The binder covered a mixed surface on an aldehyde-activating protein from Paracoccaceae: several strands and loops carrying acidic side chains, and beside them a C-terminal stretch containing prolines, a valine and a tryptophan.

Target sequence: MAASCLCGACRFTLPGPAGEITACHCHQCRSLSGHYSASFDVEEAAVEWLSRDGLAEYRTKGGGVRGFCNGCGSSLWFRAADGGFSVEAGAVDGPTGGRLAGHIFVAEKGRYYAIDDGLPQVPGWE

The starting design was an antibody Fv: VH: EVTLKESGPALVKPTQTLTLTCTFSGFSFNSHRAFIGWIRQPPGKALEWLANIYSSDKKHYNPSLKNRLTISKDTSKNQVVLTMTNMDPVDTATYYCARFKLFSDRVWGQGTMVTVSS VL: DIQMTQSPSSLSASVGDRVTITCLASEDITNVLAWYQQKPGKAPKLLIYAAKNLESGVPSRFSGSGSGTDYTLTISSLQPEDFATYYCQQNYTGLLTFGGGTKVEIK

None of these binders was made or tested, so every structure, contact and binding effect here is a prediction. Binder residues carry H: or L: for the heavy or light chain, and target residues have no prefix. Numbering runs sequentially along each chain and follows no antibody scheme. Each trial was compared with the parent sequence, meaning the best design up to that point.

Trial 1 changed H:Ala34 to Arg in CDR-H1, and the model suggested that recognition of the target was essentially unaffected. The alanine had only grazed Trp125, and the arginine merely brushed Trp125 and Asp41, forming no salt bridge. H:Leu102 picked up a contact with Ile104, to no evident benefit, and the alanine stayed.

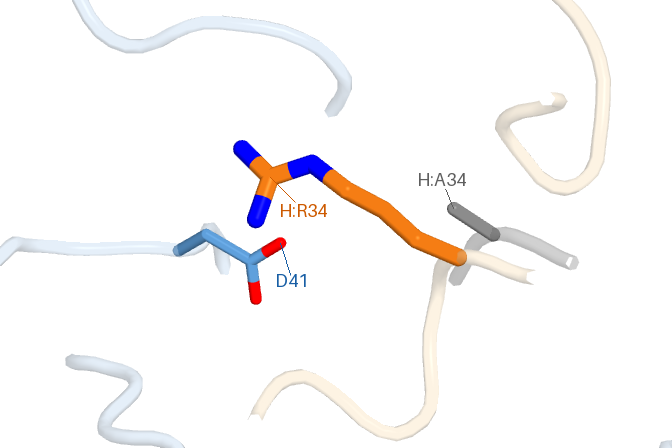
H:Ala34 to Arg near Asp41, with the old side chain in gray, the new one in orange and the target in blue. These views use one predicted model apiece and draw its polar contacts as dashes; only those that persist from model to model count as bonds in the text.

In trial 2 the binder was changed by H:His32 to Asn, also in CDR-H1, with no net effect on predicted binding. Histidine had rested against Ala80 and Trp125. Asparagine gave up Ala80 but stayed against Trp125 and added a backbone hydrogen bond to it. That looked like an even trade, and it was not adopted.

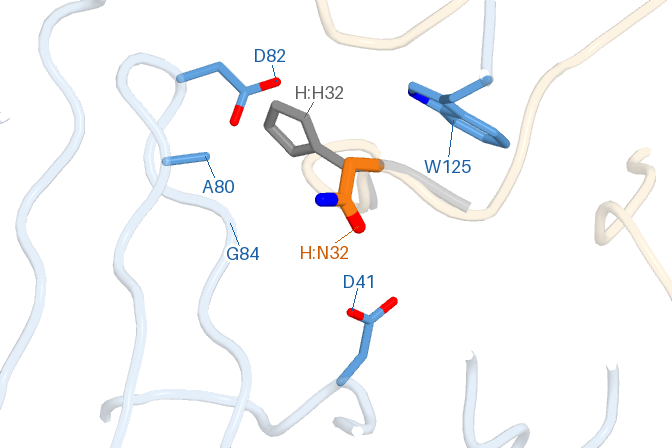
H:His32 to Asn, shown with Asp41, Ala80, Asp82, Gly84 and Trp125.

Trial 3 paired H:His32 to Lys with L:Thr30 to Ile in CDR-L1: a probable improvement in modelled binding. The lysine lay against Trp125 without reaching Ala80. The isoleucine preserved the backbone-to-backbone hydrogen bond with Gln121 and exchanged threonine's additional hydrogen bond for packing against that residue. Both threonine and isoleucine are beta-branched, which may have helped the backbone pairing survive. Neither mutation could be credited separately, and both entered the parent sequence.

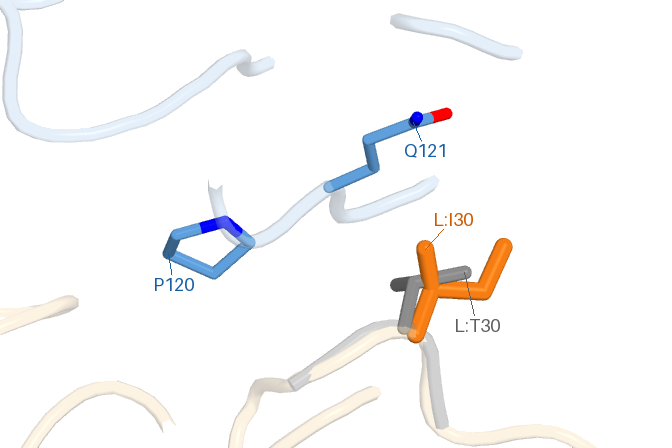
L:Thr30 to Ile beside Pro120 and Gln121.

Trial 4 made the H:Tyr54 to Phe mutant in CDR-H2, which was expected to bind much as the parent sequence did. Tyrosine had contacted Glu126, while phenylalanine lay against both Trp125 and Glu126. The hydroxyl seemed dispensable, but removing it brought no clear advantage, and the parent sequence stood.

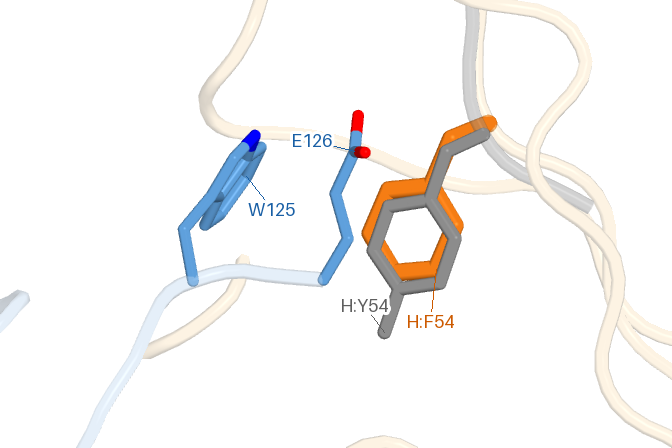
H:Tyr54 to Phe beside Trp125 and Glu126.

In trial 5, the binder bearing both H:Tyr54 to Phe and the framework mutation L:Tyr49 to Pro was predicted to stick to the target better than the parent sequence. The phenylalanine again met Trp125 and Glu126. H:Phe35 now packed against Trp125, while H:Lys32 swapped its packing there for a backbone hydrogen bond and gained a salt bridge to Asp82.

Since the phenylalanine alone had been neutral, the gain apparently needed the proline, by itself or in combination. Neither L:Tyr49 nor L:Pro49 had a lasting contact with the target, so any effect was presumably indirect. Both mutations were carried forward.

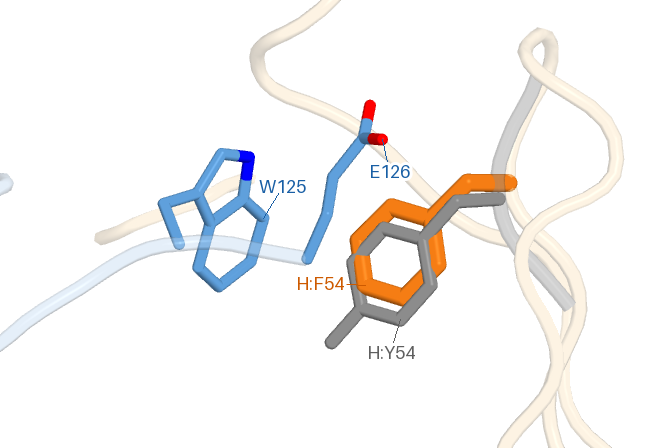
H:Tyr54 to Phe in the double mutant, with Trp125 and Glu126.

Trial 6 took H:His60 to Lys in CDR-H2, and the complex was computed to be about as tight as that of the parent sequence. Lysine kept the hydrogen bond to the Glu126 backbone but lost the packing that the ring had supplied. Elsewhere, H:Arg33 settled against Asp41 and the bridge from H:Lys32 to Asp82 disappeared. The histidine was retained.

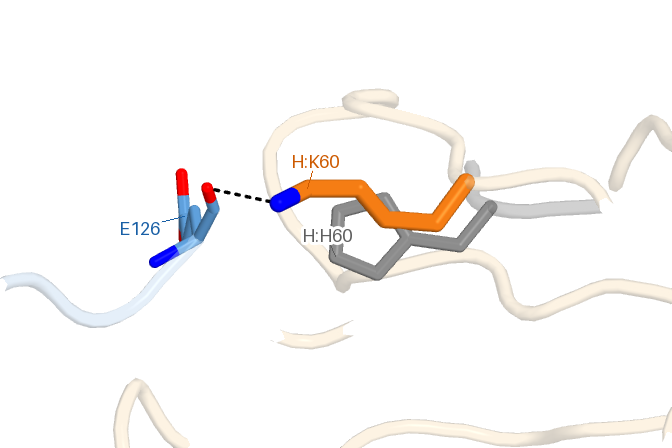
H:His60 to Lys next to Glu126.

Trial 7 changed H:Ser56 to Ile in CDR-H2, which the model suggested would hinder recognition. Serine had hydrogen-bonded to Glu126, whereas isoleucine only leaned on it. H:His60 also lost its hydrogen bond to Glu126, and H:Lys32 lost Asp82 and sat near the like-charged Arg66. A bulky hydrocarbon was probably a poor neighbor for this acidic spot, and it was dropped.

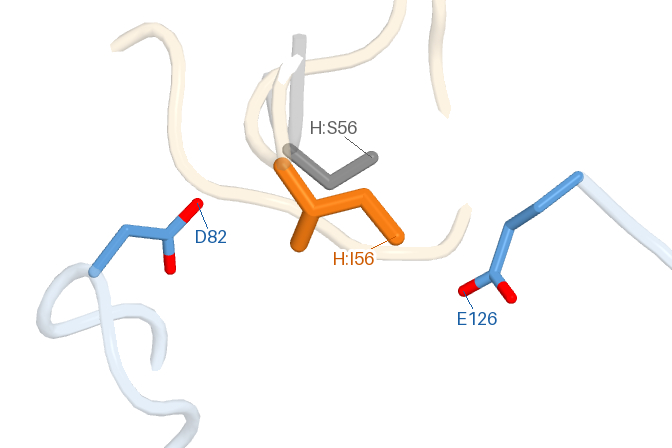
H:Ser56 to Ile, with Asp82 and Glu126.

Trial 8 altered the binder by H:Arg33 to Asn in CDR-H1 and H:Ser56 to Lys. What followed was a predicted impairment of binding. Arginine had hydrogen-bonded to Thr22 and Ser39, packed against Thr22 and Phe40, and formed a salt bridge with Asp41. The much shorter asparagine kept only a hydrogen bond to Thr22. Lysine replaced serine's hydrogen bond to Glu126 with packing, while H:His60 let go of Glu126 and H:Lys32 of Asp82. Either mutation could have been responsible, and neither was kept.

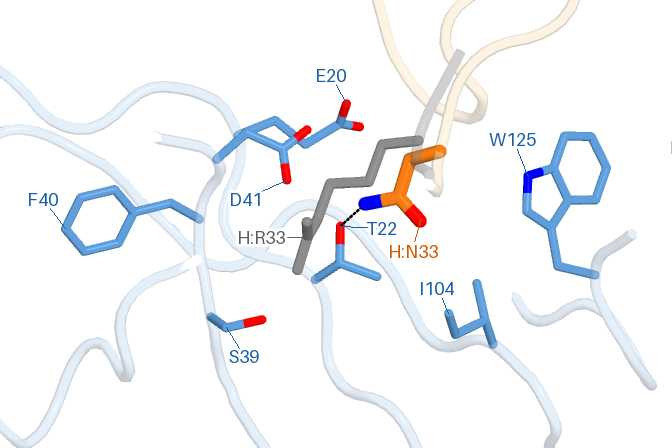
H:Arg33 to Asn among target residues including Thr22, Ser39, Phe40 and Asp41.

Trial 9 was L:Val32 to Leu in CDR-L1: a probable impairment of modelled binding, and a large one. Valine had sat against Pro120 and Val122, but leucine held only Pro120. Leucine is longer and branches farther from the backbone, so the likely problem was shape. A swap that looks conservative can still be a poor fit for a hydrophobic patch. The valine stayed.

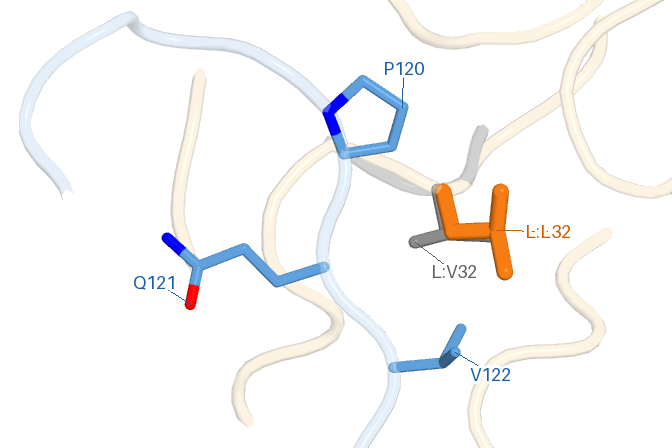
L:Val32 to Leu beside Pro120, Gln121 and Val122.

The trial 10 mutant, H:Arg33 to Gln, was expected to bind about as avidly as the parent sequence. Glutamine gave up arginine's hydrogen bonds and salt bridge and only skimmed Glu20, Thr22, Asp41 and Trp125. Backbone hydrogen bonds from H:Phe103 and H:Ser104 to Glu20 also went, as did the H:Lys32 bridge, while H:Asn30 gained a contact with Asp82. The contacts did not explain why so much loss cost so little, a warning against assuming that a well-connected residue is essential. The arginine remained.

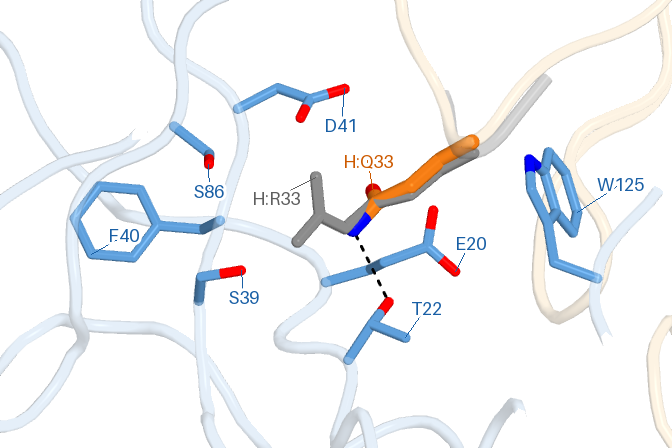
H:Arg33 to Gln, with Glu20, Thr22, Ser39, Asp41 and Trp125 among the residues drawn.

In trial 11, the binder bearing H:Asp105 to Phe in CDR-H3 was predicted to hold the target better than the parent sequence. Neither residue touched the target consistently, but the contacts around them changed. H:Phe100 came against Trp125, H:Leu102 moved from Trp125 to Glu20, and H:Arg106 formed a salt bridge with Glu20. H:Phe103 lost its contact with Ala101 and its backbone hydrogen bond to Glu20. The mutation may have reshaped the loop, and removing a negative charge may have suited the acidic surface. It joined the parent sequence.

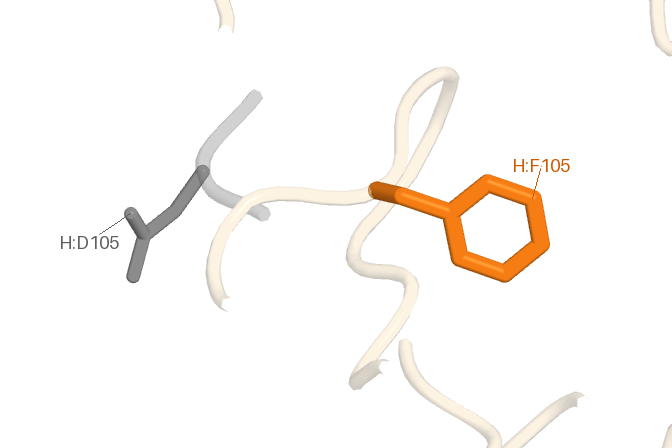
H:Asp105 to Phe, with the old binder laid onto the new pose and no target residue near enough to draw.

Trial 12 combined H:Phe54 to Lys with H:Ser55 to Arg, giving a complex computed to be less tight than that of the parent sequence. Lysine kept the contact with Glu126 but lost Trp125. Serine's hydrogen bond to Asp82 gave way to one from arginine to that residue's backbone. H:Phe35 also left Trp125, and H:Arg33 lost Phe40 and the Ser39 backbone. Neither added charge found a salt bridge, and reduced packing around the tryptophan plausibly hurt. The pair was discarded without the two effects being separated.

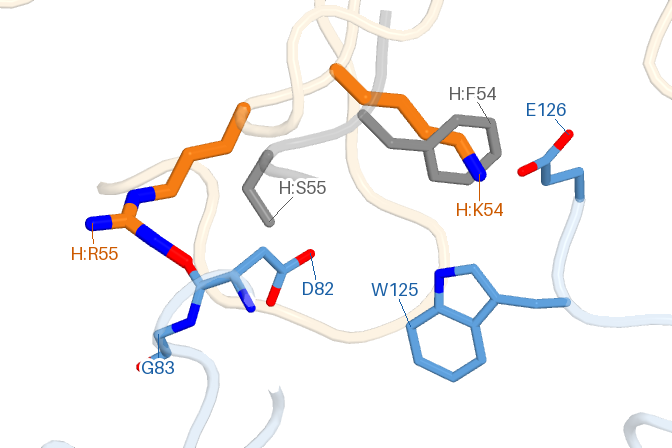
H:Phe54 to Lys and H:Ser55 to Arg, with Asp82, Gly83, Trp125 and Glu126.

Trial 13 made H:Ser56 to Lys on its own, and the model suggested that it severely hindered recognition. The hydrogen bond to Glu126 vanished, and the lysine lay against Asp82 without forming a salt bridge. H:Asn30 came away from Gly83, and H:Phe35 from Trp125. Together with the isoleucine result, this pointed to a site that tolerated bulk poorly, even with a complementary charge. The serine stayed.

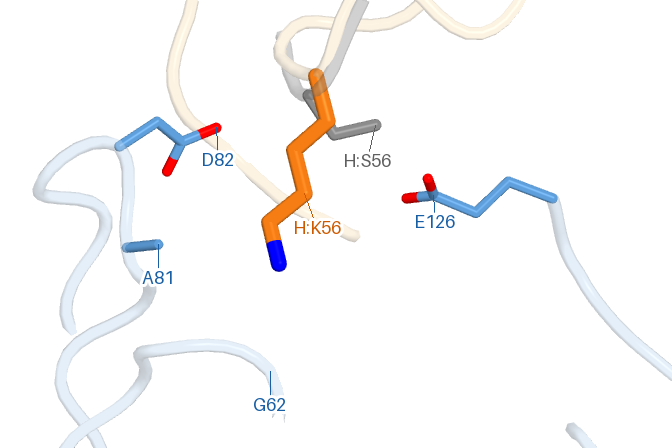
H:Ser56 to Lys, shown with Gly62, Ala81, Asp82 and Glu126.

In trial 14 the binder received H:His60 to Lys and the reversion L:Ile30 to Thr, with no net effect on predicted binding. In this background, histidine and lysine alike only grazed Trp125 and Glu126. Threonine kept both the backbone pairing and the packing with Gln121, and regained its extra hydrogen bond. The isoleucine therefore did not seem essential here, although offsetting effects could not be excluded. The parent sequence was unchanged.

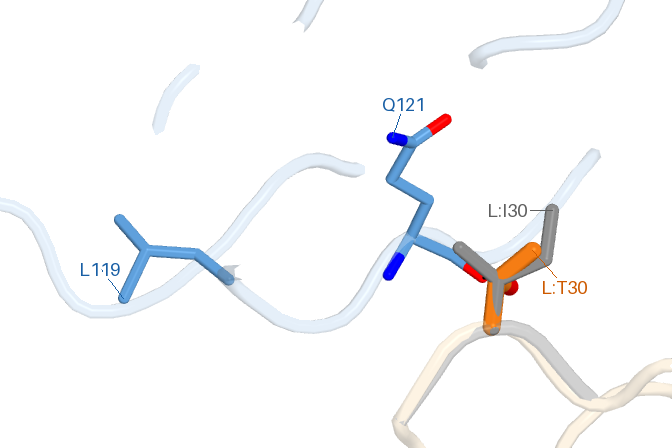
L:Ile30 to Thr near Leu119 and Gln121.

Trial 15 put H:Ser56 to Asn together with L:Thr93 to Arg in CDR-L3: probably a wash for modelled binding. Asparagine lost the hydrogen bond to Glu126 and had only glancing contact with it and Asp82. Arginine just reached Pro123, where threonine had made no stable contact. Unless the arginine masked a loss, being small and polar may have mattered more for H:Ser56 than its particular hydrogen bond. Neither mutation was taken up.

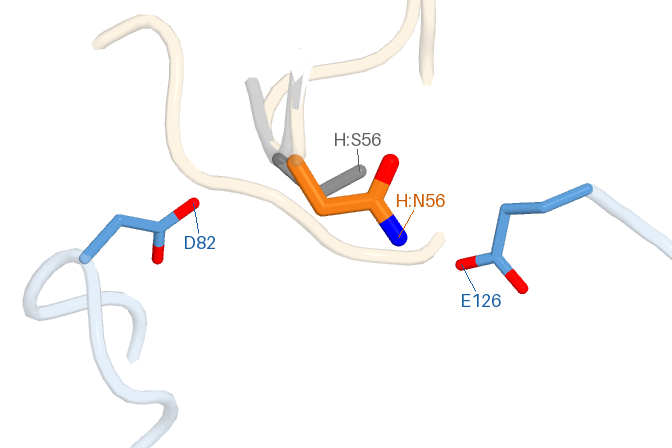
H:Ser56 to Asn, with Asp82 and Glu126.

Trial 16 made the H:Lys32 to Arg mutant, which was expected to bind much like the parent sequence. Arginine retained the backbone hydrogen bond to Trp125 and added packing against Ala80 and a salt bridge to Glu126. The cost of desolvating and ordering a long charged side chain may have cancelled those gains. The lysine remained.

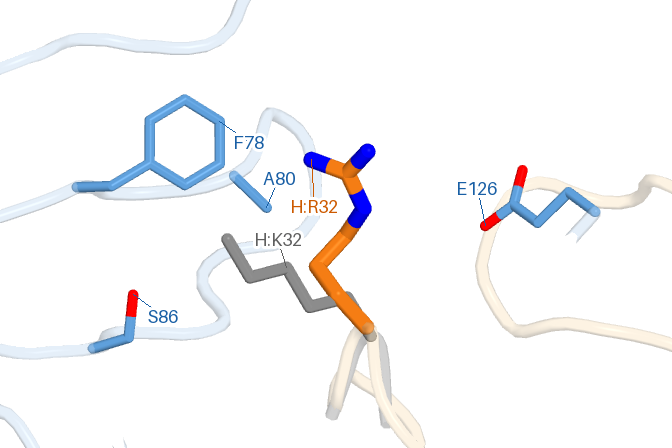
H:Lys32 to Arg among Phe78, Ala80, Ser86 and Glu126.

In trial 17, the binder bearing L:Tyr92 to Thr in CDR-L3 was predicted to stick far worse than the parent sequence. The tyrosine had stretched across Gln121, Val122 and Pro123, whereas threonine scarcely reached the latter two. L:Val32 also lost its contact with Gln121. A short side chain apparently could not replace the broad face of the ring, and the tyrosine was kept.

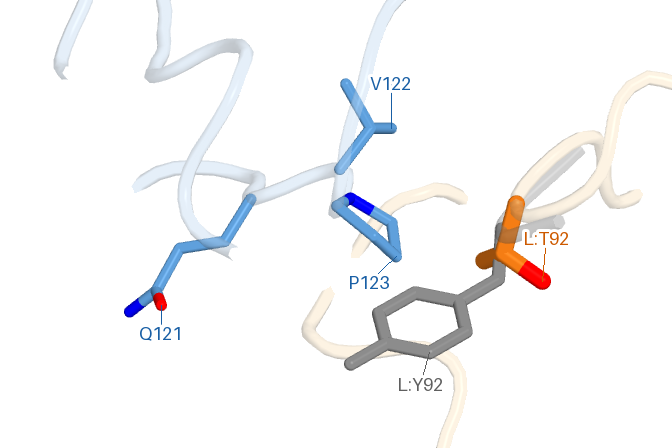
L:Tyr92 to Thr beside Gln121, Val122 and Pro123.

The best design overall came from trial 11 and was predicted to bind far better than the start, with a confidently modelled interface. It carried H:His32 to Lys, H:Tyr54 to Phe, H:Asp105 to Phe, L:Thr30 to Ile and L:Tyr49 to Pro.

Final sequence: VH: EVTLKESGPALVKPTQTLTLTCTFSGFSFNSKRAFIGWIRQPPGKALEWLANIFSSDKKHYNPSLKNRLTISKDTSKNQVVLTMTNMDPVDTATYYCARFKLFSFRVWGQGTMVTVSS VL: DIQMTQSPSSLSASVGDRVTITCLASEDIINVLAWYQQKPGKAPKLLIPAAKNLESGVPSRFSGSGSGTDYTLTISSLQPEDFATYYCQQNYTGLLTFGGGTKVEIK

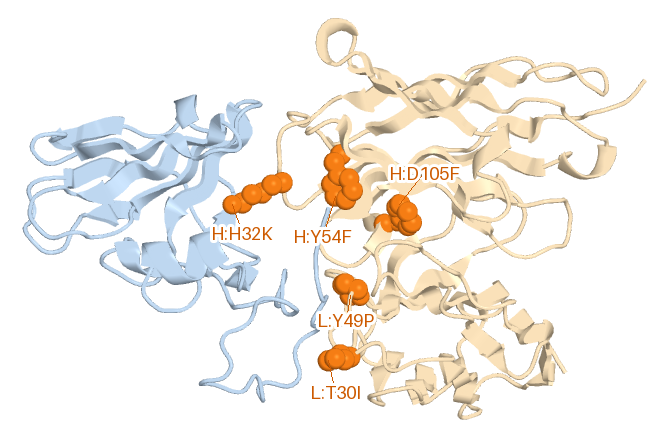
The whole final complex, with the target in pale blue, the binder in pale orange and the side chains that differ from the start as orange spheres.

For this target, the predictions favored a close fit along the C-terminal stretch. Against Pro120 through Pro123, that meant a compact, beta-branched L:Val32 and an aromatic L:Tyr92, with H:Phe103 packed alongside. Either L:Ile30 or L:Thr30 supported the backbone pairing with Gln121. Around Trp125, the preferred design placed the aromatic rings of H:Phe35, H:Phe54 and H:Phe100, and next to Glu126 it kept a small polar residue, H:Ser56. Away from direct contact, the predictions favored H:Phe105 over aspartate, and L:Pro49 in the company of H:Phe54.

There was more latitude at H:Lys32 and H:His60, and even H:Arg33 could give way to glutamine. The changes to avoid, on these predictions, were lengthening L:Val32, shrinking L:Tyr92, putting bulk in place of H:Ser56, and replacing H:Phe54 and H:Ser55 together with basic residues. Although the surface was acidic, adding positive charge was not a dependable way to improve predicted binding.